A lysine set between two prolines marked the binding site on the target, adenine phosphoribosyltransferase from Gammaproteobacteria. All structures and effects on binding described here were computed rather than measured.

Target sequence: MPLSELEQHIRCIPDFPKPGILFRDMTPLLHDRFRDTIDAVIALFSVEEWQGIDAIVGVESRGFILAGGLSYALDKGLLVVRKPGKLPPPHHTVSYALEYGQDSLQMSSNFTPQRVLIADDVLATGGTLRATCELCERCGHTVVGTATLINLAGLNDFMWNGLRNRALFTYGD

Starting antibody Fv: VH: QVQLVQSGAEVKKPGASVKVSCKASGYNFTKYLMHWVRQAPGQGLEWMGYILVGDGTTKYNEKFKGKATMTSDTSASTAYMELSSLRSDDTAVYYCARFRPYPPSNNTYWGQGTTVTVSS VL: DIVMTQSPSTLSASVGDRVTITCKASQSVGNDLAWYQQKPGKAPKLLISDATSLASGVPSRFSGSGSGTEFTLTISSLQPDDFATYFCQQEGYFPFTFGQGTKLEIK

Predicted complex (target, then binder):
Amino acid sequence: MPLSELEQHIRCIPDFPKPGILFRDMTPLLHDRFRDTIDAVIALFSVEEWQGIDAIVGVESRGFILAGGLSYALDKGLLVVRKPGKLPPPHHTVSYALEYGQDSLQMSSNFTPQRVLIADDVLATGGTLRATCELCERCGHTVVGTATLINLAGLNDFMWNGLRNRALFTYGD
Amino acid sequence: QVQLVQSGAEVKKPGASVKVSCKASGYNFTKYLMHWVRQAPGQGLEWMGYILVGDGTTKYNEKFKGKATMTSDTSASTAYMELSSLRSDDTAVYYCARFRPYPPSNNTYWGQGTTVTVSS
Amino acid sequence: DIVMTQSPSTLSASVGDRVTITCKASQSVGNDLAWYQQKPGKAPKLLISDATSLASGVPSRFSGSGSGTEFTLTISSLQPDDFATYFCQQEGYFPFTFGQGTKLEIK
Repeated sequence: MPLSELEQHIRCIPDFPKPGILFRDMTPLLHDRFRDTIDAVIALFSVEEWQGIDAIVGVESRGFILAGGLSYALDKGLLVVRKPGKLPPPHHTVSYALEYGQDSLQMSSNFTPQRVLIADDVLATGGTLRATCELCERCGHTVVGTATLINLAGLNDFMWNGLRNRALFTYGD
Repeated sequence: QVQLVQSGAEVKKPGASVKVSCKASGYNFTKYLMHWVRQAPGQGLEWMGYILVGDGTTKYNEKFKGKATMTSDTSASTAYMELSSLRSDDTAVYYCARFRPYPPSNNTYWGQGTTVTVSS
Repeated sequence: DIVMTQSPSTLSASVGDRVTITCKASQSVGNDLAWYQQKPGKAPKLLISDATSLASGVPSRFSGSGSGTEFTLTISSLQPDDFATYFCQQEGYFPFTFGQGTKLEIK
């Protein structure tokens, strides 16, 4: 399915959460075109690139949706990244700053080193995605790519070890 | 590259109507708000409202309800703003603009402006 | 409607000067404040968003500060290209409103 047809299933909600903001609601895409969406994300990478990926990493909570679909469709392992208090030891933790306070993410450290692709729904500032990349490497994994449904390009210049994020749809600059 | 190109200047008599166009290119027209802003001669800027060009949803500054009507043609990637019952104090430059989407971006994009002159 | 009041209305300055333009909101708008530059016959150009964030391609001599009801645009060392009219805009509440403008003129 052409990306332009998939994009029609993104619902734009003006003035959410505040005046002048245009929220891009992906729930119609997930409900009506989930298989097509997963197939489109798979197409962002070559067959050779997928052969270099052992597992998919999903970030809590909405990143689990894309990562689960990819893991199932590609028959690759699924690793999860969660907020504190959700994973039993042994695990590693990475903290990162927010405008008001900080956030933390955790990953189980009881898996052997793997080549991983990180999947999430939206790349905004890049804080979550960067923290996830750091976390995977602390657990001994090699991050070989990242993929999202949306990249809000005006908010980030994200890159990890020379690798740019791949996204179905890019908004902003 | 994002570009907004507006229709040419208009001279109208009081009581007439005018429809200003704004043709967009370089981005997915249906996935962004299009704002309209006016600037009377020697004056500041006034926000008139927006249209979500994909579904036609509008939000008007109360000052311009009944005066302005914003529409769009998605097949032509063009937004329109029509002014009705023109008066001399409607004389202004009218801009279309793509303001910052969610989340706020580092850029805004403006049309070159359309001068509307209302004189008897 | 939230009234945005700029001061001064006109400012005369020389190349190399540090200039400051202020913008006062009639009620708090948090950080939802933008600064624009406009030259005669041209559309406005975004300089600052969210009170302090420099827009893409804008020289670092421009800076914004403040929050709530009082905001400041500063040009640290004025250049010939900076002689223009400057507007603030609040984006926190509908309708969005602009200040009346500050014309920055060569002395």

Numbering is sequential along each chain rather than by an antibody scheme. Binder residues carry VH or VL, and unprefixed residues belong to the target. Initially, that lysine, K18, formed a salt bridge with VL D32. VH L33 and VH L52 lay against L22, CDR-H1 reached E7, and CDR-H3 met the C-terminal D173. Each variant was built on and compared with the best design so far, called the working design.

For the VH R98Y variant, binding was expected to be weaker than the starting design's. The CDR-H3 arginine had formed a salt bridge with D173, whereas tyrosine only grazed G172, and VH Y109 also lost its hold on D173. A neutral ring probably suited this acidic terminus less well, and arginine was retained.

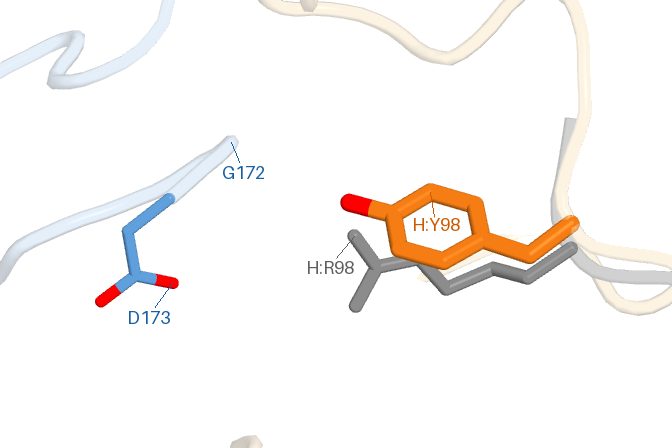
VH R98Y is shown near G172 and D173, with the old side chain gray, the new one orange and target residues blue. Here and below, any dashes link polar atoms that lie close in one sampled model; the discussion ignores those that don't recur across predictions.

In the variant combining VH N28K, VH P101Q, VH Y102E and VH N107K, predicted recognition of the target improved. In CDR-H1, VH K28 replaced a hydrogen bond to E7 with a salt bridge and reached the T170 backbone. In CDR-H3, VH Q101 gained a backbone hydrogen bond with L22, plausibly because glutamine has the amide hydrogen that proline lacks. VH E102 paired with R24 and lay against L152, where tyrosine had contacted I21. VH K107 left D173 for G154, and the VH R98 salt bridge gave way to a bond with the D173 backbone. No mutation could be credited alone, and all four entered the working design.

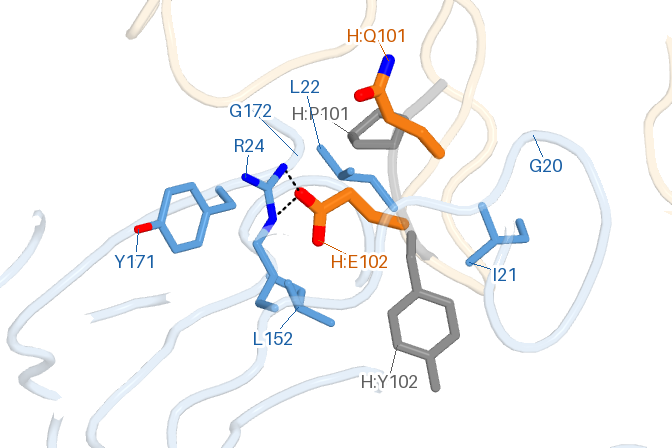
VH Y102E and VH P101Q are shown with I21, L22, R24 and L152.

With VH P103I included, the binder was predicted to outbind the working design. Proline at this CDR-H3 position had rested on I21, while isoleucine also reached P17 and K18. Wider coverage of the target loop or a less constrained backbone may have helped. The mutation was kept.

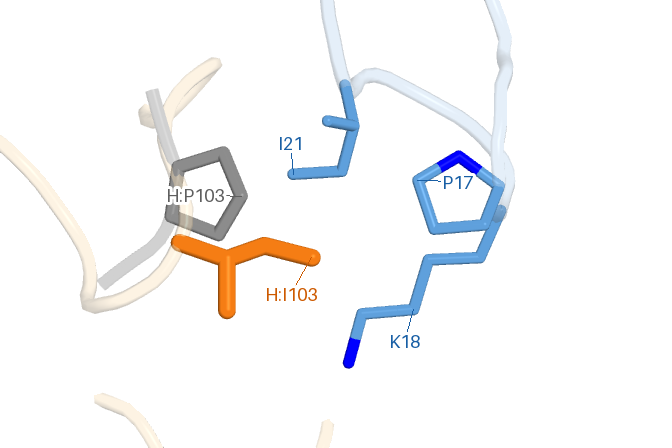
VH P103I is shown beside P17, K18 and I21.

When the binder took on VH L33Y, the modelled result was a loss of binding strength. The CDR-H1 leucine had contacted G20 and L22. Tyrosine added packing with P14 and I21 and hydrogen bonds to the D15 and I21 backbones. However, VH K28 and VH K31 lost bonds to the target backbone, and VH Y50 left P14. The larger ring may have displaced its neighbours, and leucine stayed.

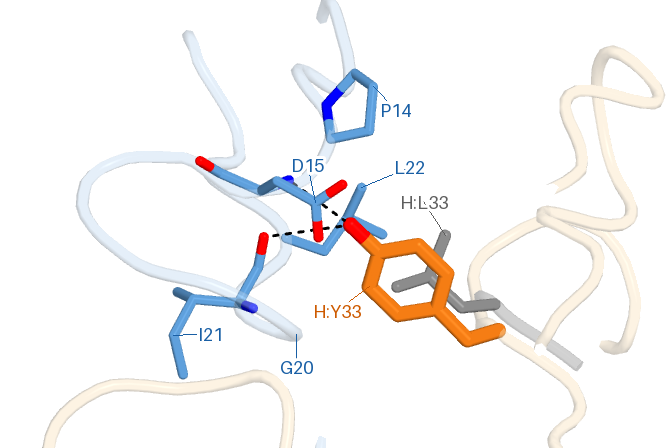
VH L33Y is shown with P14, D15, G20, I21 and L22.

Following VH Y109W and VL Y93F, computed binding was essentially unaltered. Tryptophan in CDR-H3 lay against D173, which tyrosine had only brushed, while either ring in CDR-L3 scarcely reached P19. Elsewhere, VH I103 lost contact with P17. Neither mutation was adopted.

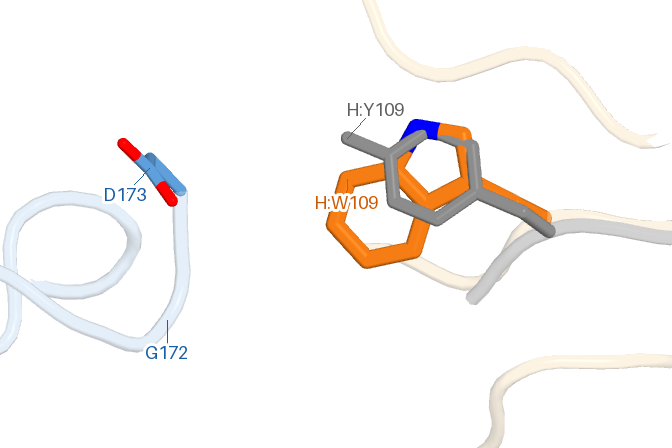
VH Y109W is shown near G172 and D173.

For the VH T108V variant, binding was expected to be on par with the working design's. Neither side chain at this CDR-H3 position made lasting contact with the target, which probably explained why exchanging a hydroxyl for a methyl mattered little. Threonine was retained.

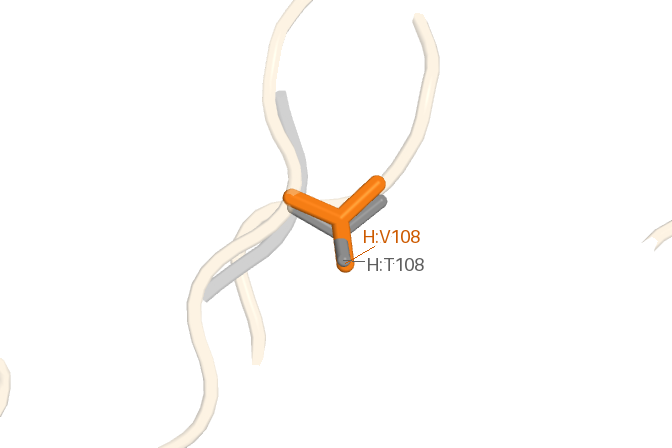
VH T108V is shown with no target residue close enough to draw.

In the variant with VH K31R and VL E91D, predicted recognition improved over the working design. The CDR-H1 arginine preserved lysine's hydrogen bond to the E7 backbone and its packing against Y171, and added a bond to the I10 backbone. Its guanidinium group can donate to several carbonyls at once, which may have outweighed its proximity to the positively charged R24. In CDR-L3, either acidic residue merely skimmed P19. The contacts pointed toward the arginine, but the mutations were not tested separately, and both were carried forward.

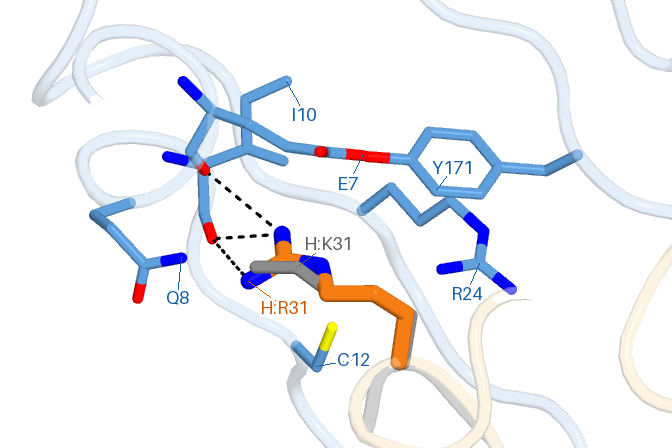
VH K31R is shown with E7, I10, C12, R24 and Y171.

With VH R31Y and VH I103W included, the binder was predicted to underperform the working design by a wide margin. VH Y31 hydrogen-bonded to E7 but lacked arginine's bonds to the E7 and I10 backbones. VH W103 kept K18 and I21 while exchanging P17 for the target's Y100. VH K28 also lost contacts with E7, T170 and Y171, and new interactions at D173 apparently did not compensate. Either ring could have contributed, and both were discarded.

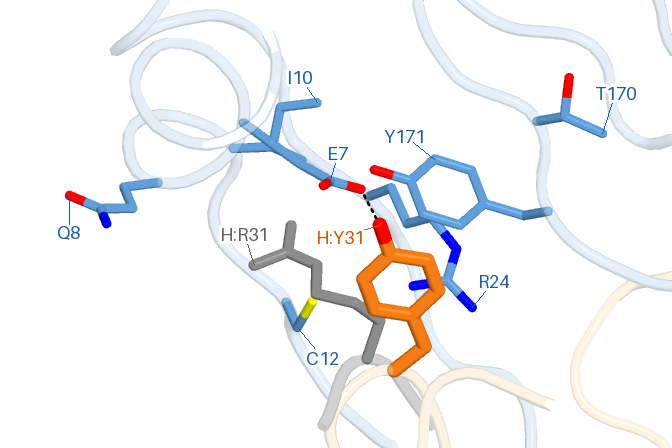
VH R31Y is shown with E7, I10, R24, T170 and Y171.

When the binder took on VH K28F, the modelled result was a large loss of binding. Phenylalanine still lay against Y171 but could form neither lysine's salt bridge with E7 nor its bond to the T170 backbone. VH R98 also released the D173 backbone. Although VH R31 gained a salt bridge with E7, this site appeared to need a polar partner at VH position 28, so lysine remained.

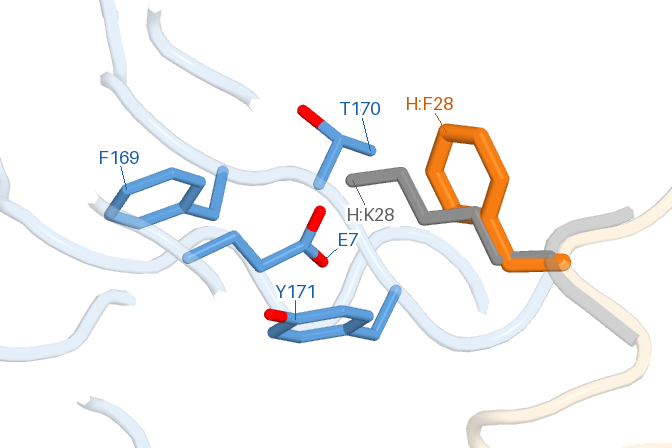
VH K28F is shown near E7, F169, T170 and Y171.

Following VH I103P and VL F94L, computed binding was sharply reduced. Proline gave up isoleucine's contacts with P17, K18 and I21 and only grazed L155, while VH E102 lost its salt bridge with R24. In CDR-L3, leucine kept P19 but no longer reached D15. The earlier isolated comparison at VH position 103 suggested that proline bore part of the cost. Neither mutation was kept.

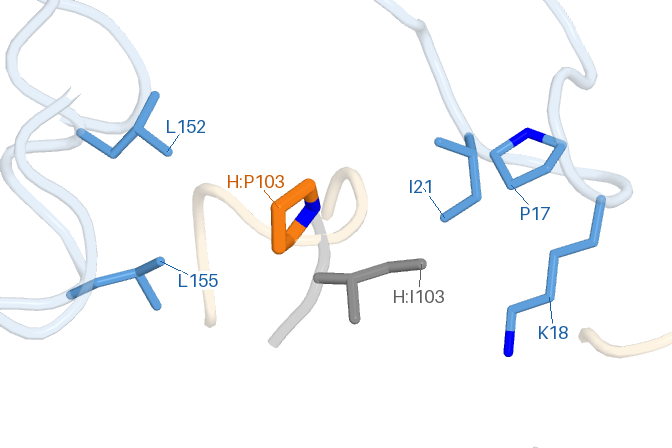
VH I103P is shown with P17, K18, I21, L152 and L155.

For the VH N106T variant, binding was expected to be about equal to the working design's. Threonine in CDR-H3 settled against L155 and G172, which asparagine had hardly reached, and VH Q101 gained packing with L22. The contacts did not explain the lack of benefit, and asparagine stayed.

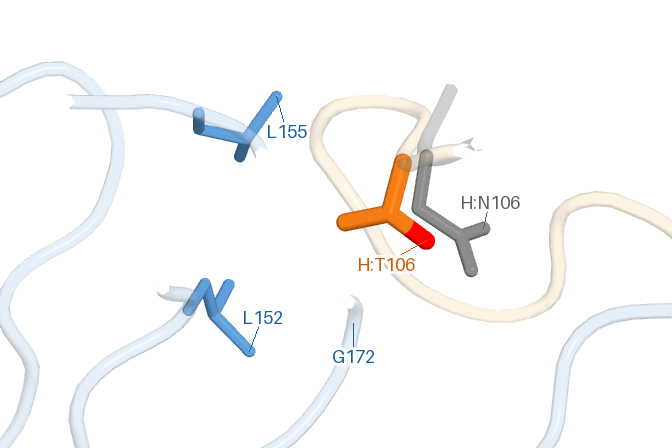
VH N106T is shown near L152, L155 and G172.

In the variant with VH L52W and VH I103W, predicted recognition roughly matched that of the working design. Tryptophan in CDR-H2 covered the same C12, P14 and L22 patch as leucine, while VH W103 retained K18 and I21 but lost P17. Neither was adopted. Tolerance of VH W103 here suggested that VH R31Y had been the costlier member of the earlier pair.

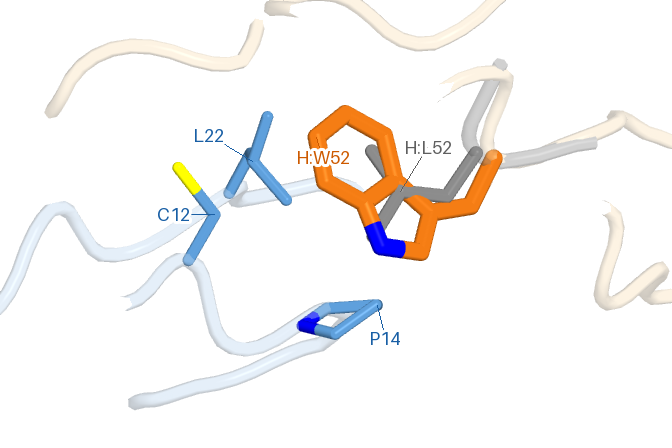
VH L52W is shown beside C12, P14 and L22.

With VH G54L and VH P104G included, the binder was predicted to outbind the working design. In CDR-H2, leucine reached C12 where glycine had made no stable contact. In CDR-H3, glycine gave up proline's packing against T125 and L155. VH R31 gained C12 and a salt bridge with E7, although VH K28 left T170 and Y171, and VH I103 left K18. Added nonpolar coverage, a more flexible loop or both could have been responsible. Both mutations were carried forward.

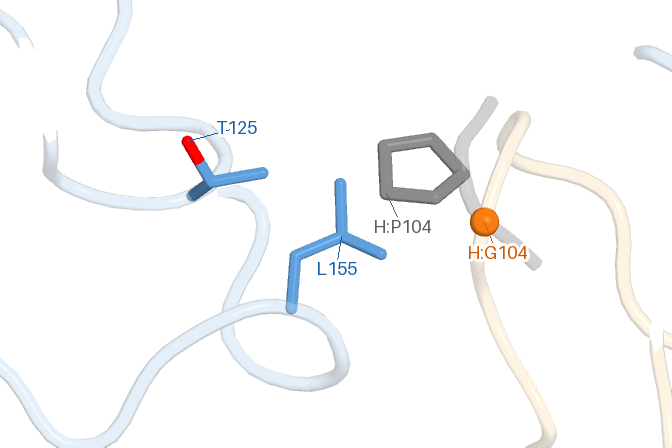
VH P104G is shown near T125 and L155.

When the binder took on VH I103E, the modelled result was no appreciable change in binding. Glutamate kept I21, lost P17 and formed a salt bridge with K18. The charge pair may have offset the lost packing and the cost of partly burying a carboxylate. Isoleucine was retained.

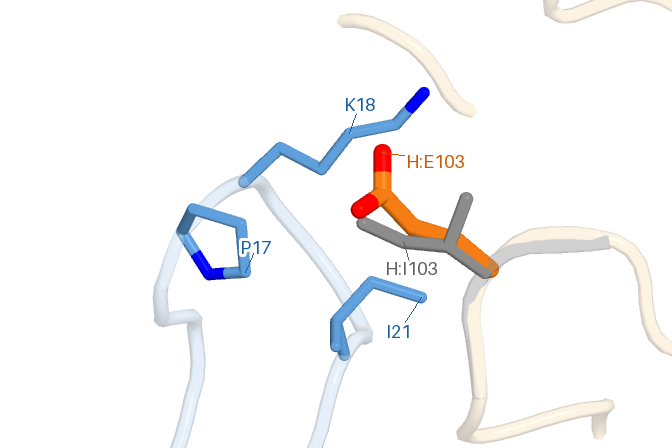
VH I103E is shown beside P17, K18 and I21.

The best design overall carried VH N28K, K31R, G54L, P101Q, Y102E, P103I, P104G and N107K, together with VL E91D. It was predicted to bind far better than the starting design, and its interface was modelled with confidence.

Final sequence: VH: QVQLVQSGAEVKKPGASVKVSCKASGYKFTRYLMHWVRQAPGQGLEWMGYILVLDGTTKYNEKFKGKATMTSDTSASTAYMELSSLRSDDTAVYYCARFRQEIGSNKTYWGQGTTVTVSS VL: DIVMTQSPSTLSASVGDRVTITCKASQSVGNDLAWYQQKPGKAPKLLISDATSLASGVPSRFSGSGSGTEFTLTISSLQPDDFATYFCQQDGYFPFTFGQGTKLEIK

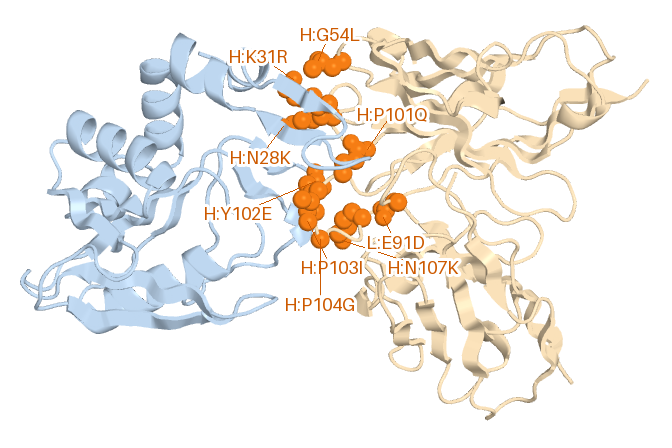
The whole final complex is shown with the target pale blue, the binder pale orange and side chains that differ from the start as orange spheres.

Overall, the predictions favored positive side chains at VH positions 28 and 31 facing E7, and arginine at VH position 98 near D173. They also favored designs with VH E102 opposite R24, a backbone bond from VH Q101 to L22, and VH L54 joining VH L52 over C12, although those mutations were tested only in combination. VH position 103 accepted isoleucine, glutamate or, in one pairing, tryptophan against I21. VL D32, VL F94 and VL F96 engaged the loop around K18 in both the starting and final designs. The predictions disfavored proline at VH position 103 and the aromatic replacements tried at VH positions 28, 33, 98 and probably 31.